# Fitting a minibinder to a bacterial DNA-binding protein

The surface that the binder covered on its target, a bacterial DNA-binding protein, was built from several helices and the loops beside them. It mixed nonpolar side chains, many of them alanines and valines, with polar and charged ones.

Target sequence: MSGTHHQAGDDPRMTMESSMSDHDAEAIAASLPVRDGDEPWTADEVREIIDALESDVHRMGTALAKAENDLADLMKQGNDGAGMDTIDVGSSQFERDQEISVTRNARAVYDQSKLALQLLDEGTWGTCESCGKAVGKARLQAFPRATMCVKCKQREERR

Starting minibinder, 68 residues: SERERAEALFEEAFKEAFPGFAGLLEEEHRQLLEEFRRAGPRSEEEVLAFFRRQRETIRRINEKLLNQ

Modelled complex:
Amino acid sequence: MSGTHHQAGDDPRMTMESSMSDHDAEAIAASLPVRDGDEPWTADEVREIIDALESDVHRMGTALAKAENDLADLMKQGNDGAGMDTIDVGSSQFERDQEISVTRNARAVYDQSKLALQLLDEGTWGTCESCGKAVGKARLQAFPRATMCVKCKQREERR
Amino acid sequence: SERERAEALFEEAFKEAFPGFAGLLEEEHRQLLEEFRRAGPRSEEEVLAFFRRQRETIRRINEKLLNQ
Repeated sequence: MSGTHHQAGDDPRMTMESSMSDHDAEAIAASLPVRDGDEPWTADEVREIIDALESDVHRMGTALAKAENDLADLMKQGNDGAGMDTIDVGSSQFERDQEISVTRNARAVYDQSKLALQLLDEGTWGTCESCGKAVGKARLQAFPRATMCVKCKQREERR
Repeated sequence: SERERAEALFEEAFKEAFPGFAGLLEEEHRQLLEEFRRAGPRSEEEVLAFFRRQRETIRRINEKLLNQ
């Protein structure tokens, strides 16, 4: 089977996609809120954020697919006739609990990163969802998925 | 104390780095905590800077766990 088509989807102009991508980062940087004392966002800083979020979506999506396949394969094989060691039933339960936690973590990062990308497109990324103030550049550069400033996050955890 | 406050900030940031874990990732937590103590952060901004620098390490940990 060969896919030799060099096919431009519904729009053959390559420059249109490039222009929109570059323009989006500059437009987003110009619109992002900053806290007193922070420098304005640059397009390069926004591109770094978008790249990190897209990388997280891709890597976690791949990892989730693999984790689900590995679990399904384990359930299919069950006890084998080749002398599988059944002494580790307790260890097997511990390994399952770890797999669940790792999968839950990957799902959370995936979902939060997709939400962050949606918020960037809507123009609300970087604004605290609870109080409406800027989340802060340092916090967002460490955790691009953050939706709350530190004060609001701490208040929610006291509940 | 100042050390206790910095380690509390580390724990909060660790939970944000690994949001789906209910329990401890003992070895991974220990590795990052040792690096954190060696780096000596004392403020929230320094804790955040530490986790920004550790982003690739955190990704490699997640990939390793899911492939093991």

The structures and effects on binding described here were computed, not measured, and are presumably reasonable guesses. Each trial altered the best design so far, and its substitutions were carried forward only if the variant ranked higher.

## Helix contacts around target Phe143

The first trial put arginine in place of Leu48, a residue of the binder's third helix that rested against target Ala138, Arg139, Ala142 and Phe143. This was predicted to be severely damaging. No reliable binding arrangement emerged, probably because a positive charge suited neither the largely nonpolar patch nor its Arg139.

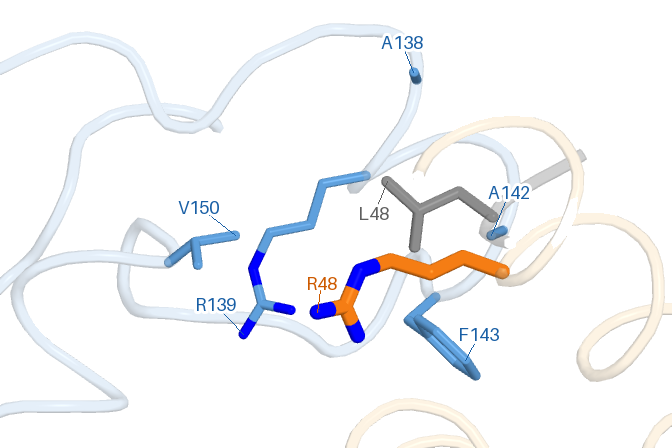
Arginine (orange) in place of binder Leu48 (gray), overlaid on the earlier pose, with target Ala138, Arg139, Ala142 and Phe143 in blue. Dashes in these pictures mark polar contacts in a single prediction; the text counts only contacts that most of the models share.

In the first helix, binder Glu16 formed a salt bridge with target Arg139, touched Phe143 and made a backbone hydrogen bond to Arg145. Tryptophan in place of Glu16 was predicted to be damaging. It kept the backbone bond and lay against target Phe143, Arg145 and Ala146, but the added packing apparently could not replace the charge pair.

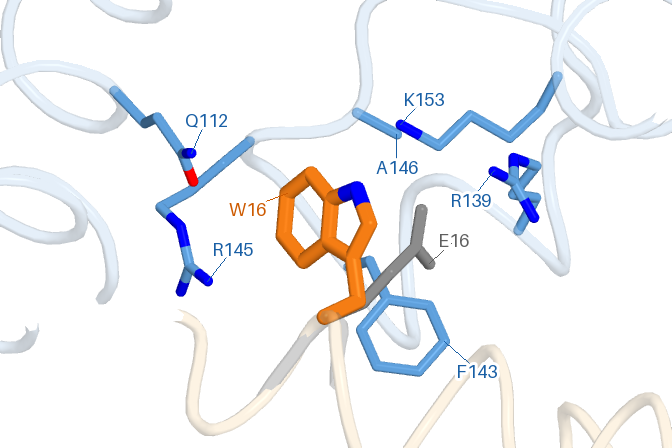
Tryptophan in place of binder Glu16, with target Arg139, Phe143, Arg145 and Ala146.

## The binder's loop and the helices on either side

Next came tryptophan in place of Pro19, a binder loop residue that sat on target Ala108 and Val109. The predicted effect was very damaging. Tryptophan only grazed target Asn105, and binder Asn62 lost its hydrogen bond to that residue. The large ring probably could not settle where the compact proline had.

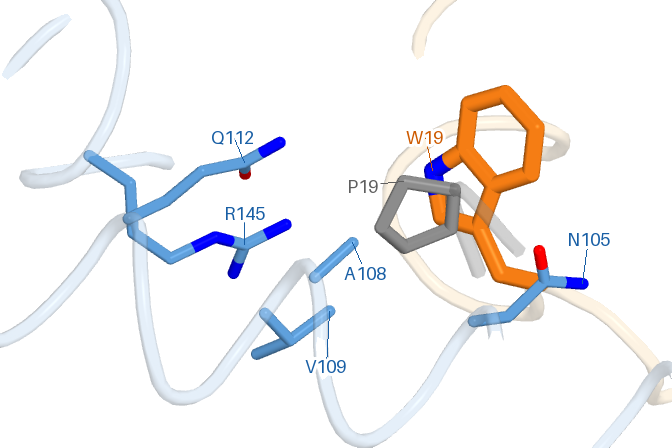
Tryptophan in place of binder Pro19, with target Asn105, Ala108 and Val109.

Glutamate in place of Arg3 reversed a charge near the binder's amino terminus, at a position with no lasting target contact. The substitution was predicted to be advantageous and was carried forward. Glutamate made no lasting contact either, so the interface did not explain the gain, although negative charges often stabilize the beginning of a helix.

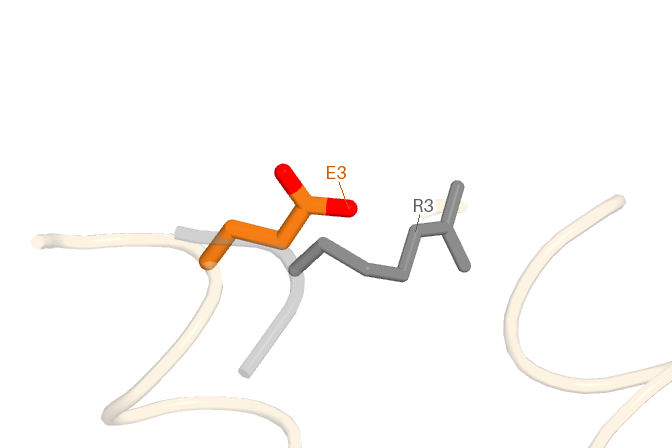
Glutamate in place of binder Arg3, with no target residue close enough to draw.

Another trial put methionine in place of binder Glu16, the salt-bridge partner of target Arg139. It was predicted to be damaging. Methionine kept the backbone bond and touched target Arg139, Phe143 and Ala146. Among other shifts, binder Glu12 and Glu44 gained salt bridges to target Arg139 and Arg35, respectively. These evidently did not compensate, and both replacements suggested that the negative charge mattered at position 16 itself.

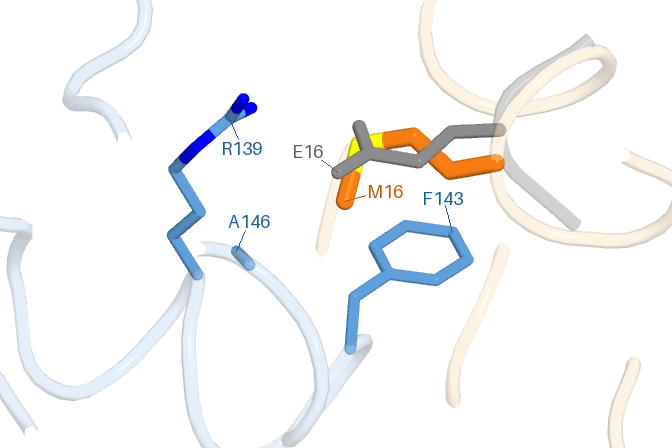
Methionine in place of binder Glu16, with target Arg139, Phe143 and Ala146.

Binder Phe51, in the third helix, leaned on target Phe143. Tyrosine in place of Phe51 added a hydroxyl group and was predicted to be highly damaging. The binder could no longer be placed with confidence, perhaps because the hydroxyl lacked room or a hydrogen-bond partner.

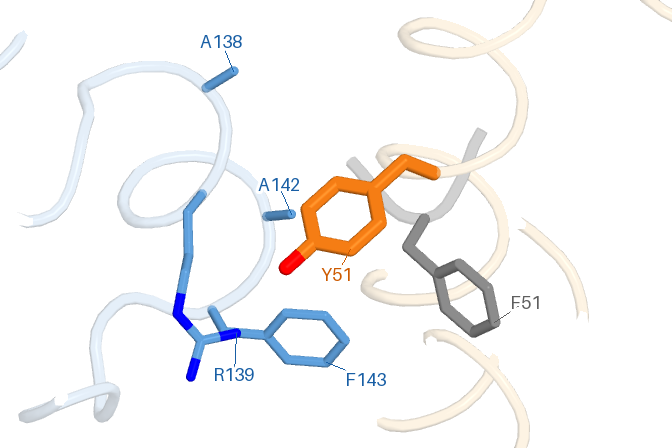
Tyrosine in place of binder Phe51, overlaid on the earlier pose beside target Ala142 and Phe143.

Leucine in place of binder Pro19 offered an aliphatic side chain to the proline's partners, target Ala108 and Val109. This was predicted to be severely damaging, and the complex became uncertain. With two different hydrophobic replacements faring badly, proline's compact shape or its restraint on the backbone seemed to be what counted.

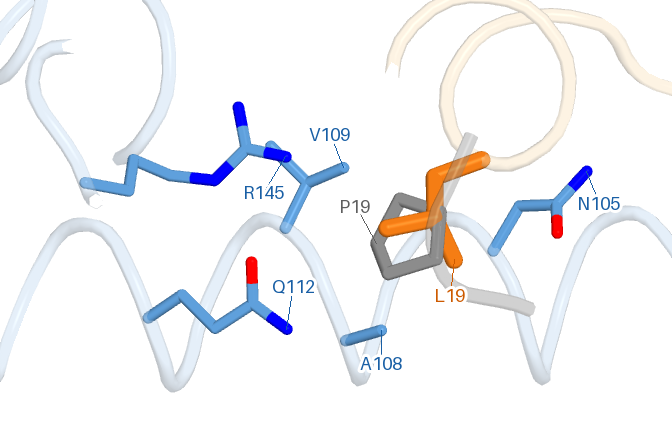
Leucine in place of binder Pro19, with target Asn105, Ala108 and Val109.

The following trial put proline in place of Ala17, a residue of the binder's first helix whose backbone hydrogen-bonded to target Arg145. The prediction was strongly damaging, with no dependable binding geometry. Proline lacks an amide hydrogen and distorts helices, so it may have displaced the backbone that made this bond.

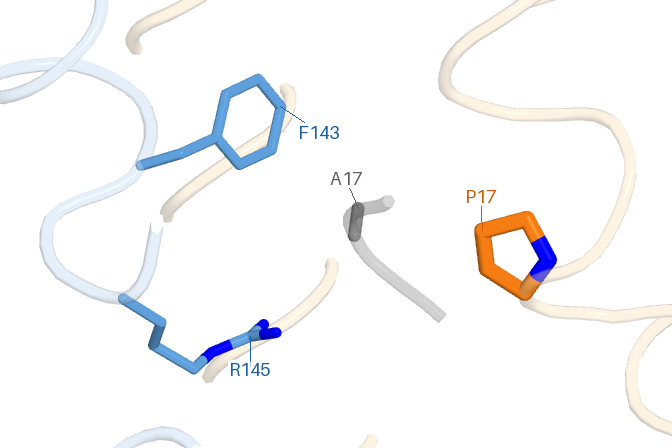
Proline in place of binder Ala17, overlaid on the earlier pose beside target Phe143 and Arg145.

In the binder's loop, Leu24 lay against target Gln98 and Ser101. Arginine in place of Leu24 was predicted to be very damaging and left no trustworthy complex to inspect. Although both partners were polar, leucine may have supplied close packing, or support for the loop, that a long charged side chain could not.

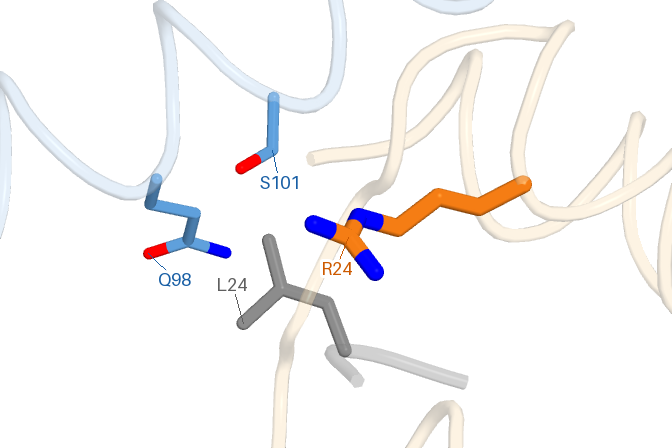
Arginine in place of binder Leu24, overlaid on the earlier pose beside target Gln98 and Ser101.

## The helices facing target Ala138 to Val150

Phenylalanine in place of binder Leu48 brought an aromatic ring to leucine's patch of target Ala138, Arg139, Ala142 and Phe143. Predicted to be advantageous, it joined Glu3 in the best design so far. The ring kept those contacts and reached target Val150, while binder Leu9 also met Val150 and binder Glu12 hydrogen-bonded to target Gln154. The larger nonpolar side chain probably filled the site more completely.

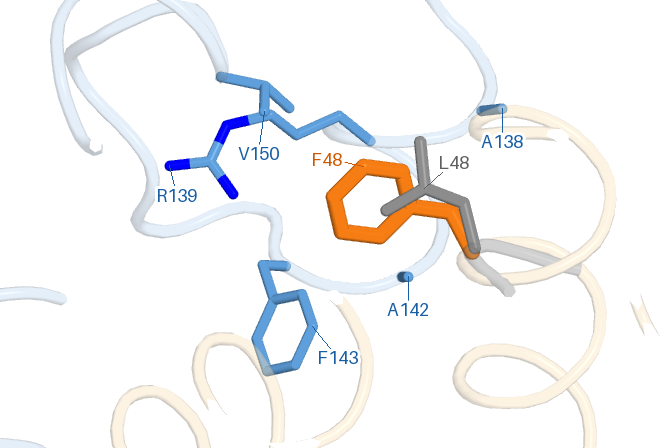
Phenylalanine in place of binder Leu48, with target Ala138, Arg139, Ala142, Phe143 and Val150.

Binder Ala6, in the first helix, had no persistent target partner. Leucine in place of Ala6 was predicted to be tolerated, with no real change, and was not kept. Leucine likewise found no partner, and the loss of the hydrogen bond between binder Glu12 and target Gln154 appeared to cost little.

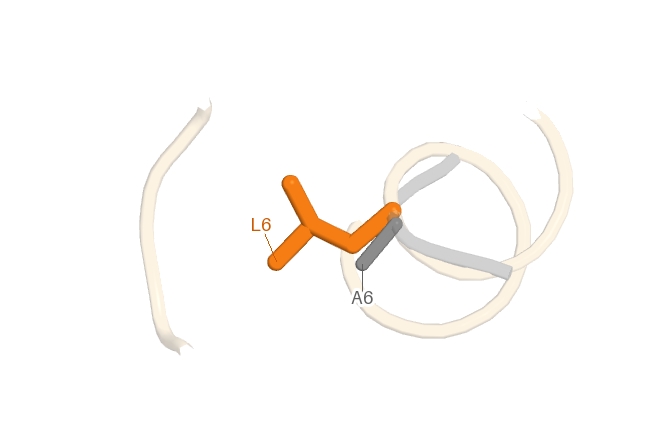
Leucine in place of binder Ala6, with no target residue close enough to draw.

One trial combined aspartate in place of Glu44 with valine in place of Arg55. Binder Glu44 had formed a salt bridge with target Arg35 and touched Val150, while binder Arg55 had hydrogen-bonded to the backbone of target Gln141. The pair was predicted to be tolerated, without benefit. Aspartate merely brushed Val150 and valine had no regular contact, suggesting that the lost interactions were dispensable.

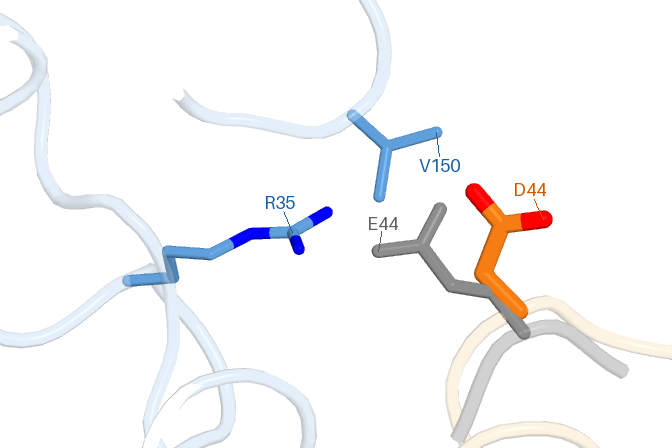
Aspartate in place of binder Glu44, with target Arg35 and Val150.

Arginine in place of binder Phe48 exchanged the ring that covered target Ala138, Arg139, Ala142, Phe143 and Val150 for a charged group. It was predicted to be severely damaging. As when arginine replaced leucine here, no reliable complex resulted, reinforcing the inference that this site needed a nonpolar occupant.

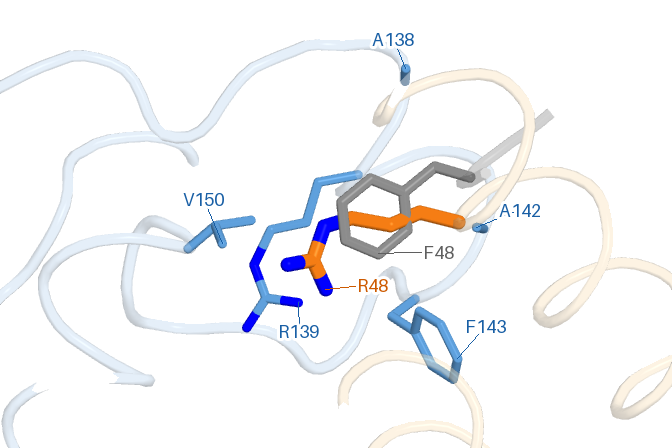
Arginine in place of binder Phe48, overlaid on the earlier pose beside target Ala138, Arg139, Phe143 and Val150.

Aspartate in place of binder Glu44, the partner of target Arg35 and Val150, was then paired with serine in place of binder Arg52. That arginine had a salt bridge to target Glu48, a hydrogen bond to Gln141 and packing against Gln141 and Ala142. Together they were predicted to be tolerated, leaving the best design so far unchanged. Aspartate again only skimmed Val150, and binder Leu9 lost its contact there. Serine hydrogen-bonded to the backbone of target Ala142, and binder Pro19 gained a backbone bond to target Asn105, which may have offset the losses.

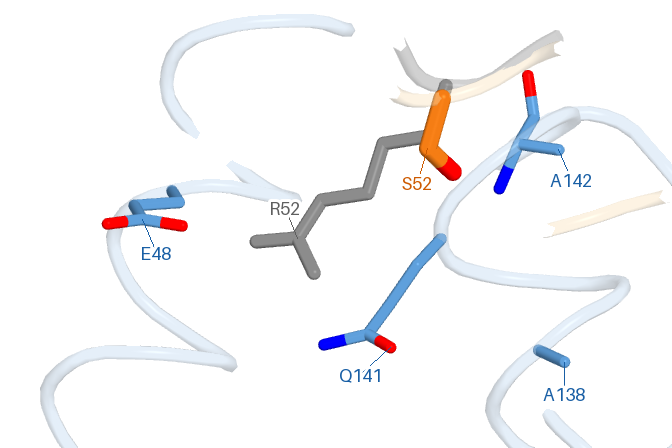
Serine in place of binder Arg52, with target Glu48, Gln141 and Ala142.

Aspartate in place of Ala13 came together with isoleucine in place of Arg55. Binder Ala13 had rested on target Phe143, and binder Arg55 had bonded to the backbone of target Gln141. The combination was predicted to be highly damaging, and the binder's placement became uncertain. Since valine had been tolerated at position 55, a charge pressed against Phe143 was the likelier cause, but neither substitution was tested alone.

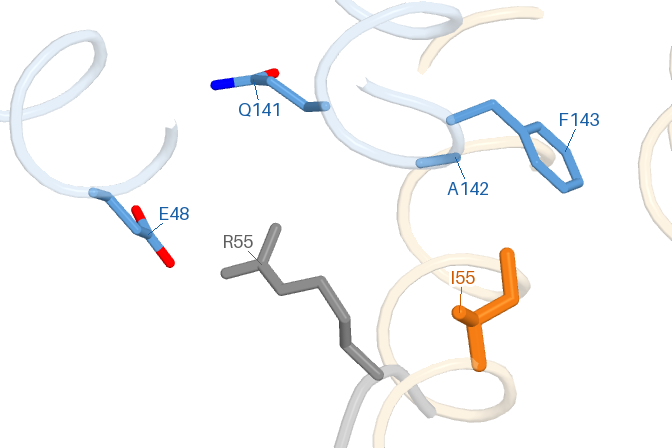
Isoleucine in place of binder Arg55, with target Glu48, Gln141, Ala142 and Phe143.

## The target helix bearing Asn105 and its surroundings

The next trial put alanine in place of Glu4 and glycine in place of Phe21. Binder Glu4 had no stable target contact, whereas Phe21, in the binder's loop, lay across target Ser101, Val102 and Asn105. The pair was predicted to be advantageous, and both were carried forward. Ala4 stayed out of the interface, Gly21 made a backbone hydrogen bond to target Asn105, and binder Leu24 regained contact with target Ser101. Glycine may have let the loop settle closer, though the credit could not be assigned to either substitution.

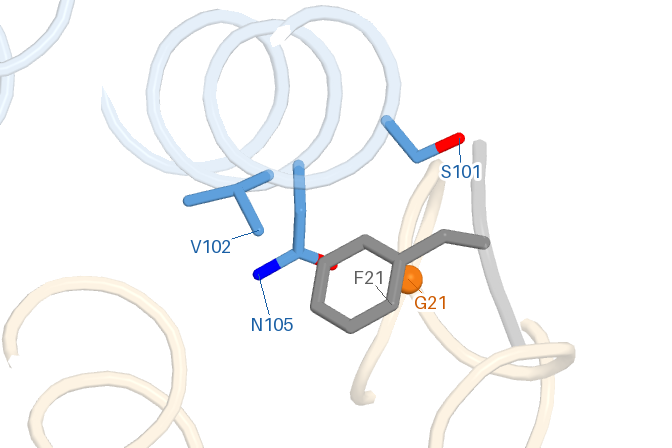
Glycine in place of binder Phe21, with target Ser101, Val102 and Asn105.

Near the end of the third helix, binder Leu66 touched target Met60, Ala63, Val102 and Ala106. Valine in place of Leu66 was predicted to be tolerated, with no gain to carry forward. It met target Ala63, Lys66, Ala67 and Val102 and made a backbone hydrogen bond to that lysine, while binder Glu45 lost contact with target Ala138. One set of mostly nonpolar contacts seemed to serve about as well as the other.

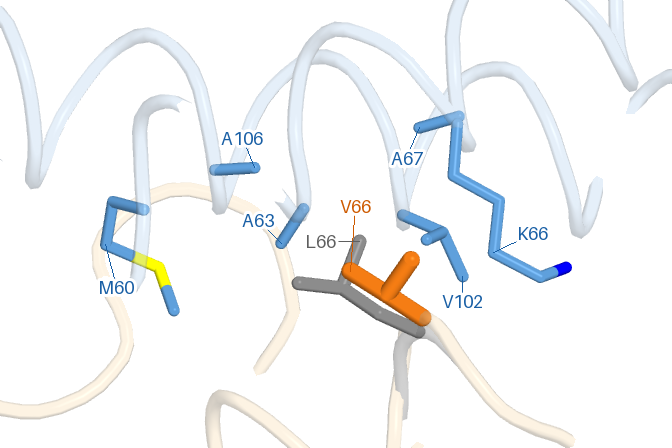
Valine in place of binder Leu66, with target Met60, Ala63, Lys66, Ala67 and Val102.

Arginine in place of Phe18 was combined with glutamine in place of Phe48. Binder Phe18 had only lightly touched target Asn105, while binder Phe48 covered the patch around target Phe143. The result was predicted to be very damaging, with no credible bound arrangement. A polar residue at position 48 was a plausible cause, given the arginine trials, but losing Phe18 might also have unsettled the binder's fold.

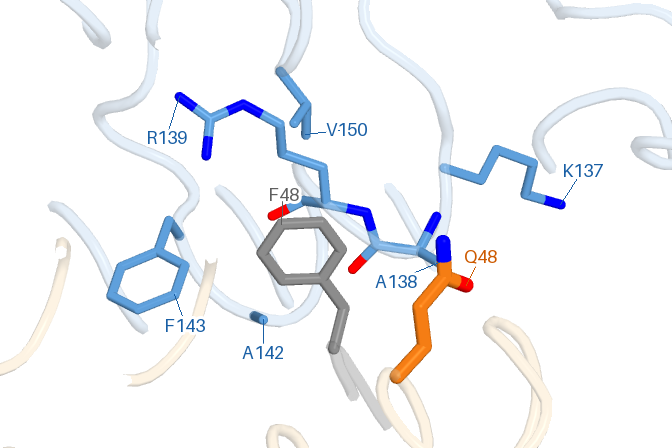
Glutamine in place of binder Phe48, overlaid on the earlier pose beside target Ala138, Arg139, Ala142 and Phe143.

## The interface as a whole

The best design overall carried glutamate in place of Arg3, alanine in place of Glu4, glycine in place of Phe21 and phenylalanine in place of Leu48. It ranked far above the starting design, and its interface was predicted with confidence.

Final sequence: SEEARAEALFEEAFKEAFPGGAGLLEEEHRQLLEEFRRAGPRSEEEVFAFFRRQRETIRRINEKLLNQ

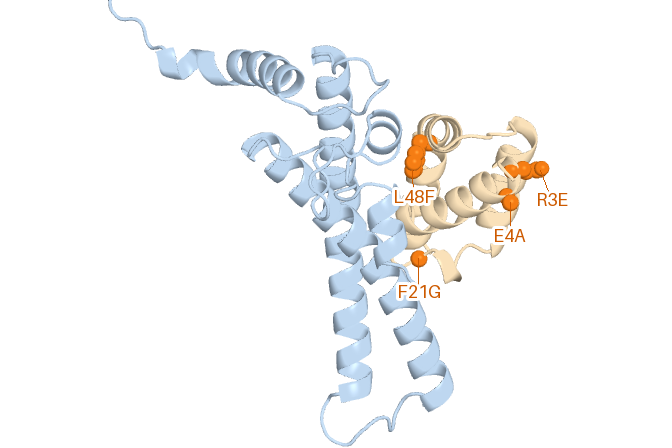
The final complex, with the target pale blue, the binder pale orange and the side chains that differ from the start as orange spheres.

The predictions favored nonpolar cover for the patch around target Phe143. Phenylalanine served better than leucine at binder position 48 and far better than tyrosine at 51, with small alanines alongside at 13 and 17. At the edge of this patch, they favored binder Glu16, paired with target Arg139, over larger hydrophobic residues.

Against the target helix bearing Asn105, the favored binder loop had Pro19, Leu24 and, on the evidence of a paired substitution, Gly21. Leucine or valine served at binder position 66, while positions 44, 52 and 55 accepted smaller side chains. Away from the interface, glutamate was preferred to arginine at position 3. The predictions argued against charged or polar groups in the Phe143 patch, arginine at binder position 24, proline at 17 and bulkier replacements for Pro19.